Refining a helical minibinder against an isochorismatase

The target is an isochorismatase from Actinomycetota, possibly a single domain of it: MLPNNDERMSDWSDATALVIIDVQKGFDDTEYWGGRNNPNCEENIGLLLEAWREQEWPIIFVRHDSTGERSPLRPGLPGNEFKDVITGDPDLLVVKSVHSALYGDPDMVKWMASHQIRSIAICGIQTNMCCETTARMASDQGLDVMFIIDATHTFDLKASDGTVLLARQLARTTEMNLAAEFCQIIRTAELVN

The starting binder has 63 residues: KTEEEKKRIKASRSLQLAKLSFKQIVDLVKNGDLGSEEDMKELEERFEEFKRHAKRFIEILKQ

The binder's first helix lies along target N40, E43, L47, E50 and E54, also touching A189 and V192. Its second helix faces target R168, R172 and R187. Nothing here is measured: the structures and binding effects all come from computation. Each variant is built on the best design so far and compared with it.

The first variant combines D33K, R46S and E49W, and ranks far worse. Binder D33, in the loop, grazed target R168, while R46 and E49 sat by target R187, E49 forming a salt bridge. Removing acids near arginines may be costly, but the variant has no reliable modelled placement to inspect.

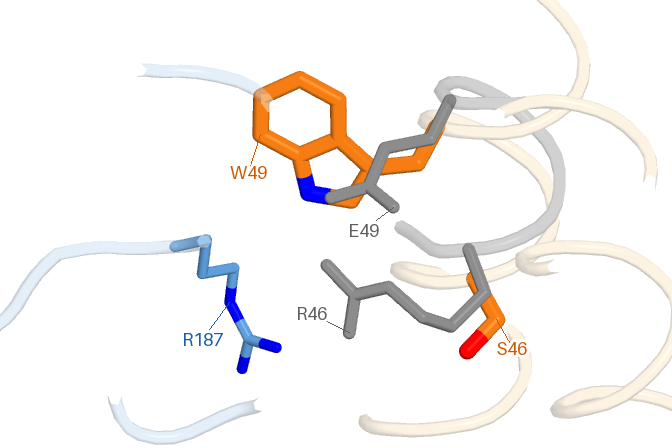
E49W and R46S near target R187, with old side chains gray, new ones orange and target residues blue. The close-ups each come from a single predicted structure, whose polar contacts are dashed; a bond that most other predictions lack is treated as absent in the text.

L20I, in the first helix, is predicted to destabilize the complex. Like leucine, isoleucine packs against target N40 and E43 and keeps the backbone hydrogen bond to N40. Farther away, binder E38 loses its salt bridge to target R172. The local contacts do not explain the drop.

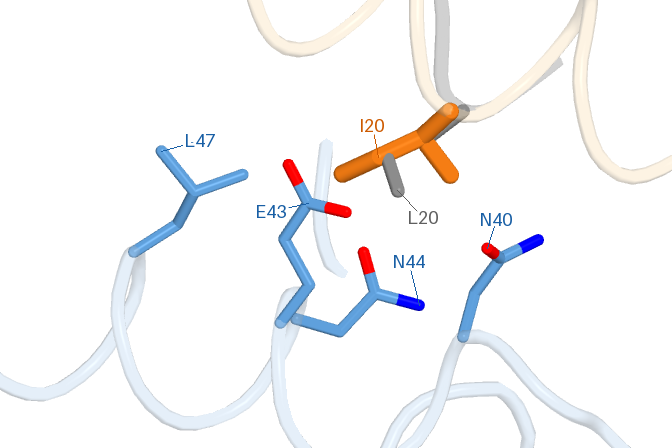
L20I beside target N40, E43, N44 and L47.

Q24E scores above the best design so far and is kept. The first-helix glutamine only brushed target N38, N40 and R187. Glutamate forms a salt bridge with R187, which apparently outweighs its proximity to target D150. Binder K23, E42 and R46 also gain contacts.

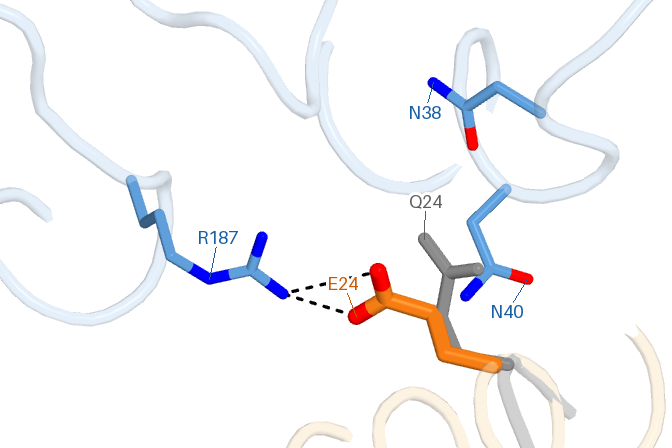
Q24E with target N38, N40 and R187.

L20N ranks far worse. Asparagine adds a hydrogen bond to target N44 but stops packing against E43, and binder K19 and E42 lose salt bridges. A new polar contact seems a poor trade for leucine's nonpolar bulk.

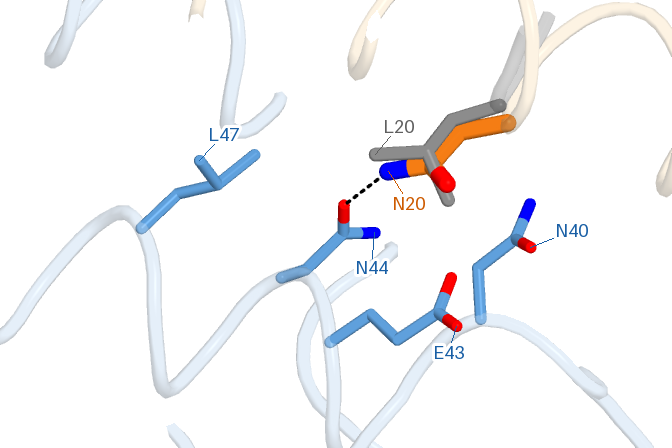
L20N among target N40, E43, N44 and L47.

G32M leaves the ranking about level and is not adopted. The loop glycine scarcely reached target R168, and methionine finds no lasting partner.

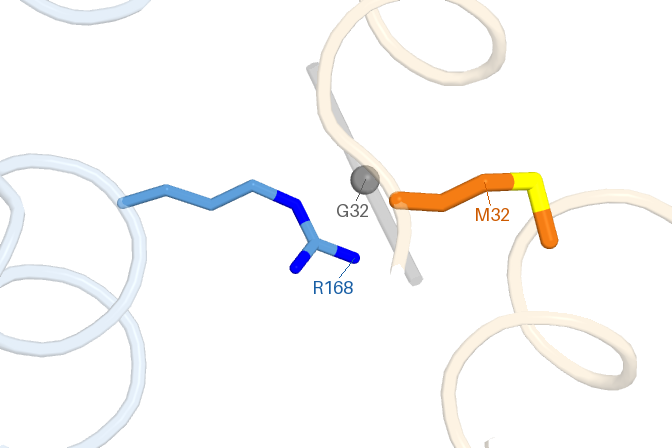
G32M and target R168.

Together, Q16R, V26I and D27W are predicted to stabilize the complex, and all three are carried forward. In the first helix, R16 still packs against target L47 but exchanges glutamine's hydrogen bond to E43 for a salt bridge with E50. The broad W27 ring covers target N37, P39 and R168, where aspartate met only P39. Position 26 stays off the interface. Either new interaction could help, but neither is tested alone.

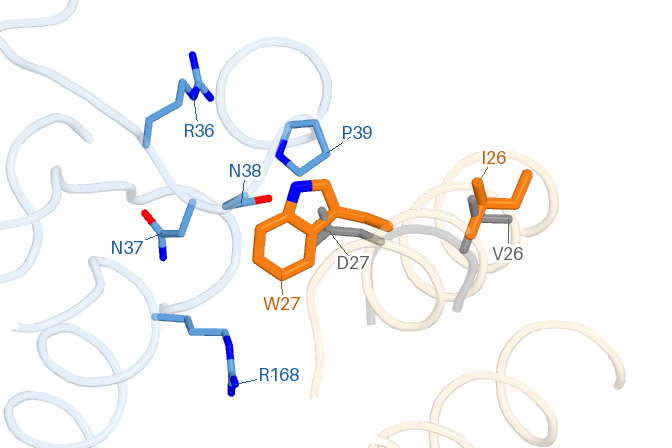
D27W and V26I, with target N37, P39 and R168 among the residues drawn.

R16P, L20F and W27E score far below the best design so far, with no dependable pose. All three replace side chains that packed on the target. Proline could disrupt the helix, phenylalanine could crowd target N40, and glutamate lacks tryptophan's flat surface, but their effects cannot be separated.

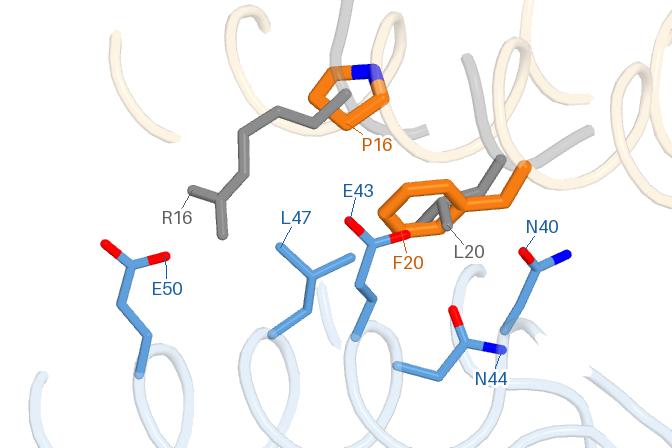
L20F and R16P near target N40, E43, L47 and E50.

With R13H, N31Q and R46Q, the design ranks far worse. Binder R13 formed salt bridges with target E50 and E54 and packed on V192; the shorter, mostly neutral histidine touches L47 and hydrogen-bonds to E50. Q31 and Q46 make no lasting contact. Although Q46 removes a like charge beside target R187, binder E24 and E49 both lose their bridges to that arginine, suggesting that the disturbance reaches across the interface.

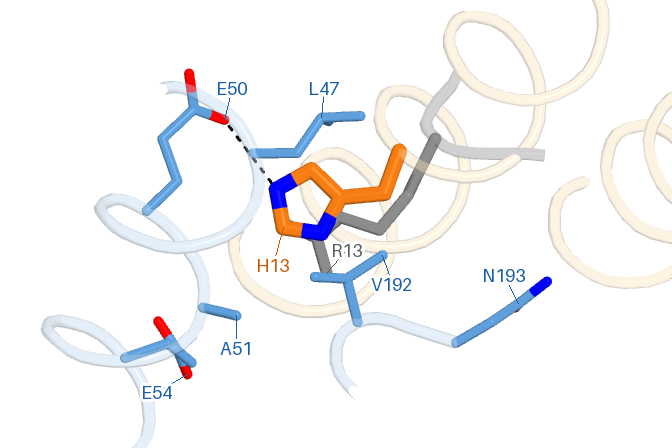
R13H facing target L47, E50, E54 and V192.

G32M, now on the design carrying R16 and W27, again scores about the same and is set aside. Methionine still has no steady partner. Binder E42 regains a salt bridge to target R168, without an evident benefit.

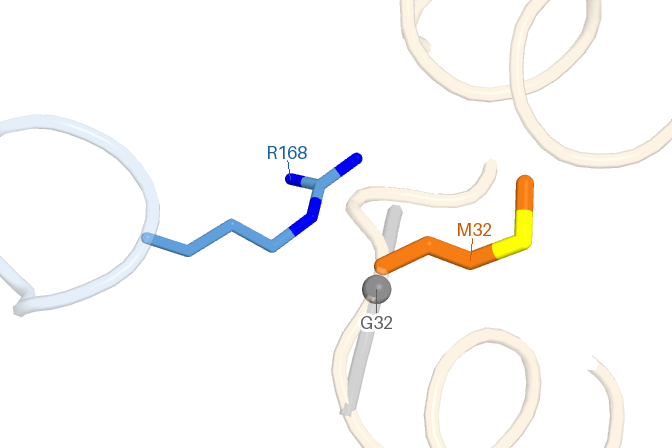
G32M shown with target R168.

The second-helix swaps E38Q, R46K and E49A are predicted to destabilize the complex. Q38 gives up the salt bridge to target R172 and A49 the one to R187, while K46 keeps a positive charge beside R187. Weaker charge pairing is a plausible cause.

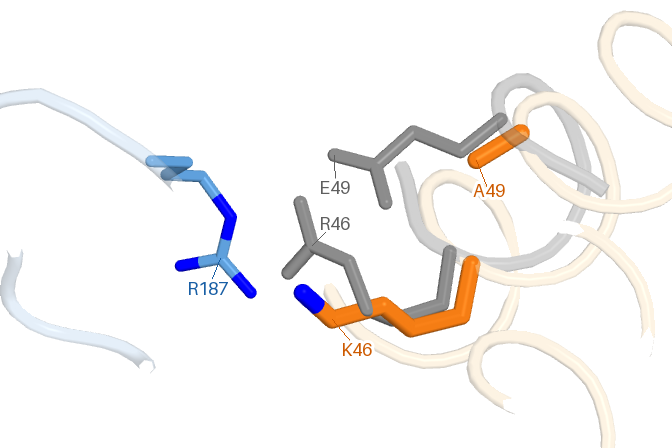
R46K and E49A beside target R187.

L20I, W27Y and G32L together rank worse. I20 adds packing against target N44, the smaller Y27 ring keeps P39 and R168 but loses N37, and L32 makes no steady contact. L20I was already unfavorable alone, so tyrosine is not necessarily at fault.

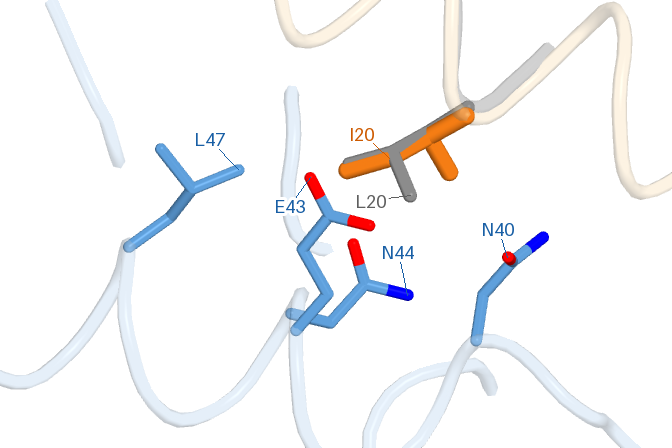
L20I against target N40, E43, N44 and L47.

I9Y, R16F and G32D score far below the best design so far. Position 9 remains peripheral. F16 packs on target E43 and L47 but cannot form a salt bridge with E50, and binder R13 loses its bridge to E54. D32 pairs with target R168, while binder W27 loses contact with it. The new loop interaction apparently cannot offset these losses.

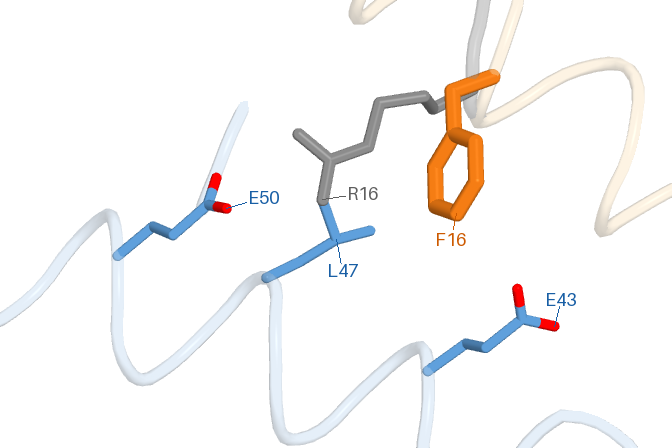
R16F with target E43, L47 and E50.

R16D, D39M and R46K are predicted to destabilize the complex strongly. D16 still touches target L47, but brings a negative charge to an acidic patch, and neither it nor binder R13 now bridges to E50. M39 drops the salt bridge to target R168, and K46 remains a like charge beside R187, which loses binder E24 as a partner. Poorer charge matching on both helices probably contributes.

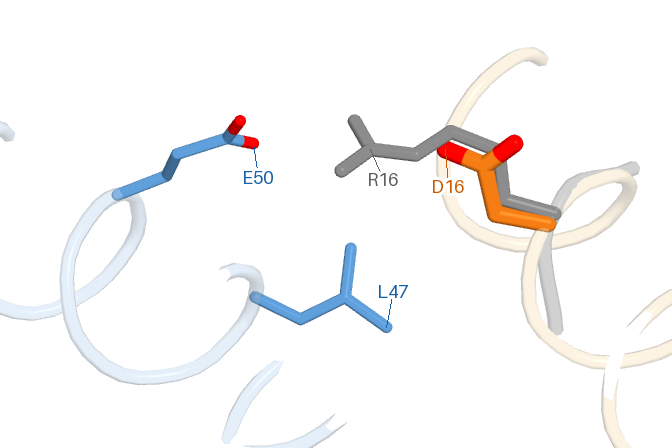
R16D near target L47 and E50.

The variant with I9V, D39W and R56E ranks worse. V9, like isoleucine, only skims target E54. In the second helix, W39 loses the salt bridge to target R168 and gains nothing steady, while E56 hardly reaches target N193, against which arginine packed. Either loss could matter.

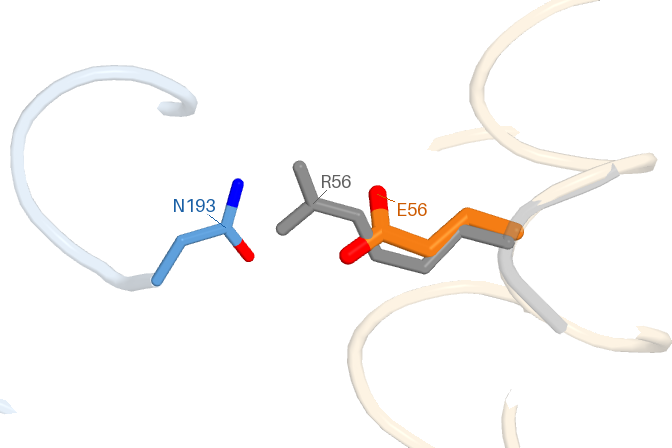
R56E and target N193.

K7H, G32M and H53L score above the best design so far, and all are retained. Position 7 stays clear of the target, and M32 only grazes R168. In the second helix, L53 packs against target A189, which histidine merely brushed. Binder L17 also reaches target L47, and E42 bridges to R168. Since G32M alone made little difference, the nonpolar fit of L53 is the likeliest explanation, though it is not isolated.

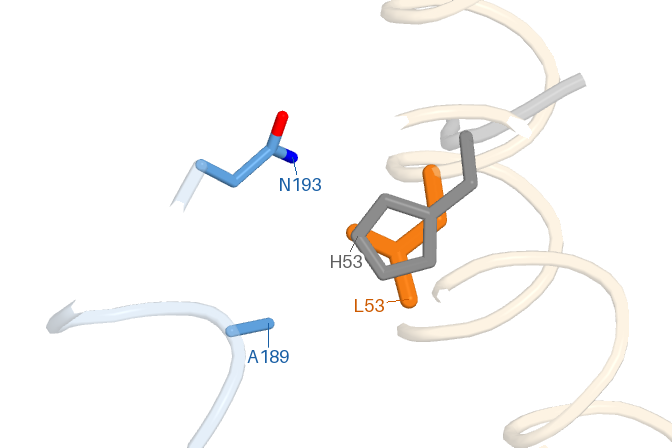
H53L beside target A189 and N193.

L28I ranks about the same and is not kept. The first-helix leucine packed against target R168 and isoleucine does not, so this contact appears dispensable.

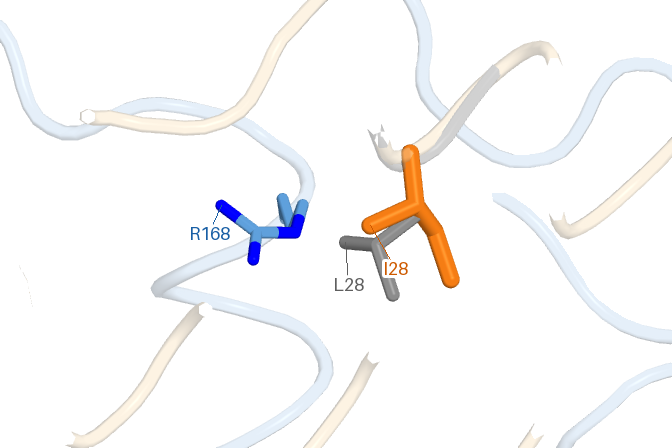
L28I and target R168.

R16K, E24L and E38L rank far worse, and no convincing pose emerges. K16 preserves the charge of the arginine that paired with target E50, L24 removes the acid that paired with target R187, and position 38 had no steady contact in the parent design. The earlier gain from Q24E makes E24L a suspect, but all three may contribute.

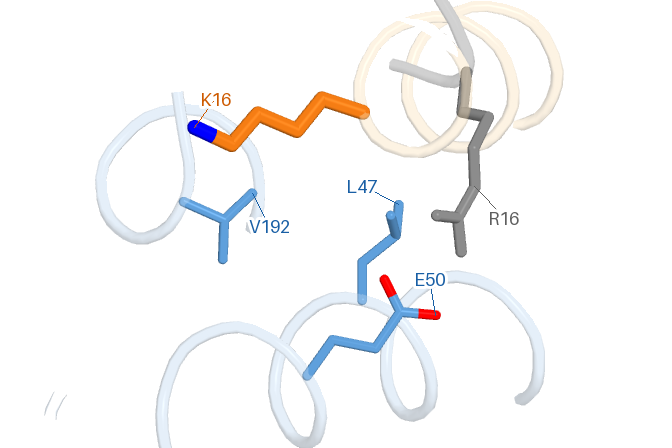
R16K with target L47, E50 and V192, the variant laid onto the earlier design's pose.

The best design overall carries K7H, Q16R, Q24E, V26I, D27W, G32M and H53L. It ranks far better than the start and has a confidently predicted interface.

Its sequence is: KTEEEKHRIKASRSLRLAKLSFKEIIWLVKNMDLGSEEDMKELEERFEEFKRLAKRFIEILKQ

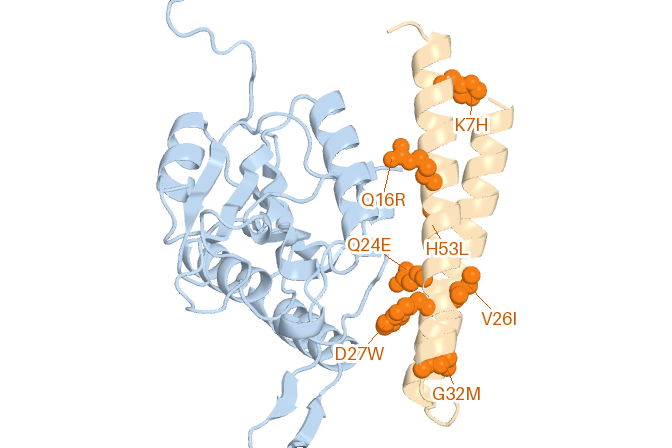
The final complex, with the target pale blue, the binder pale orange and side chains that differ from the start as orange spheres.

For this target, the predictions favor a binder that matches charges on either side of a packed center. Long, positive side chains, R13 and R16, suit target E54 and E50, with binder K23 pairing with target E43. Acids suit the target's arginines: binder E24 and E49 meet R187, and D39 and E42 meet R168, although the E42 bridge comes and goes. E24 has the clearest support, having improved the ranking alone.

For packing, the predictions favor leucine at binder position 20, against target N40 and E43, where both isoleucine and asparagine score lower. Binder L17 and L53 cover the nonpolar patch around target A189, and W27 spreads over target N37, P39 and R168, though the evidence for L53 and W27 comes from combined swaps. Binder positions 28 and 32 tolerate the single swaps tried. The changes to avoid are replacing L20 and, judging from combined swaps, stripping positive charge from positions 13 and 16 or removing the acids that face target R168 and R187.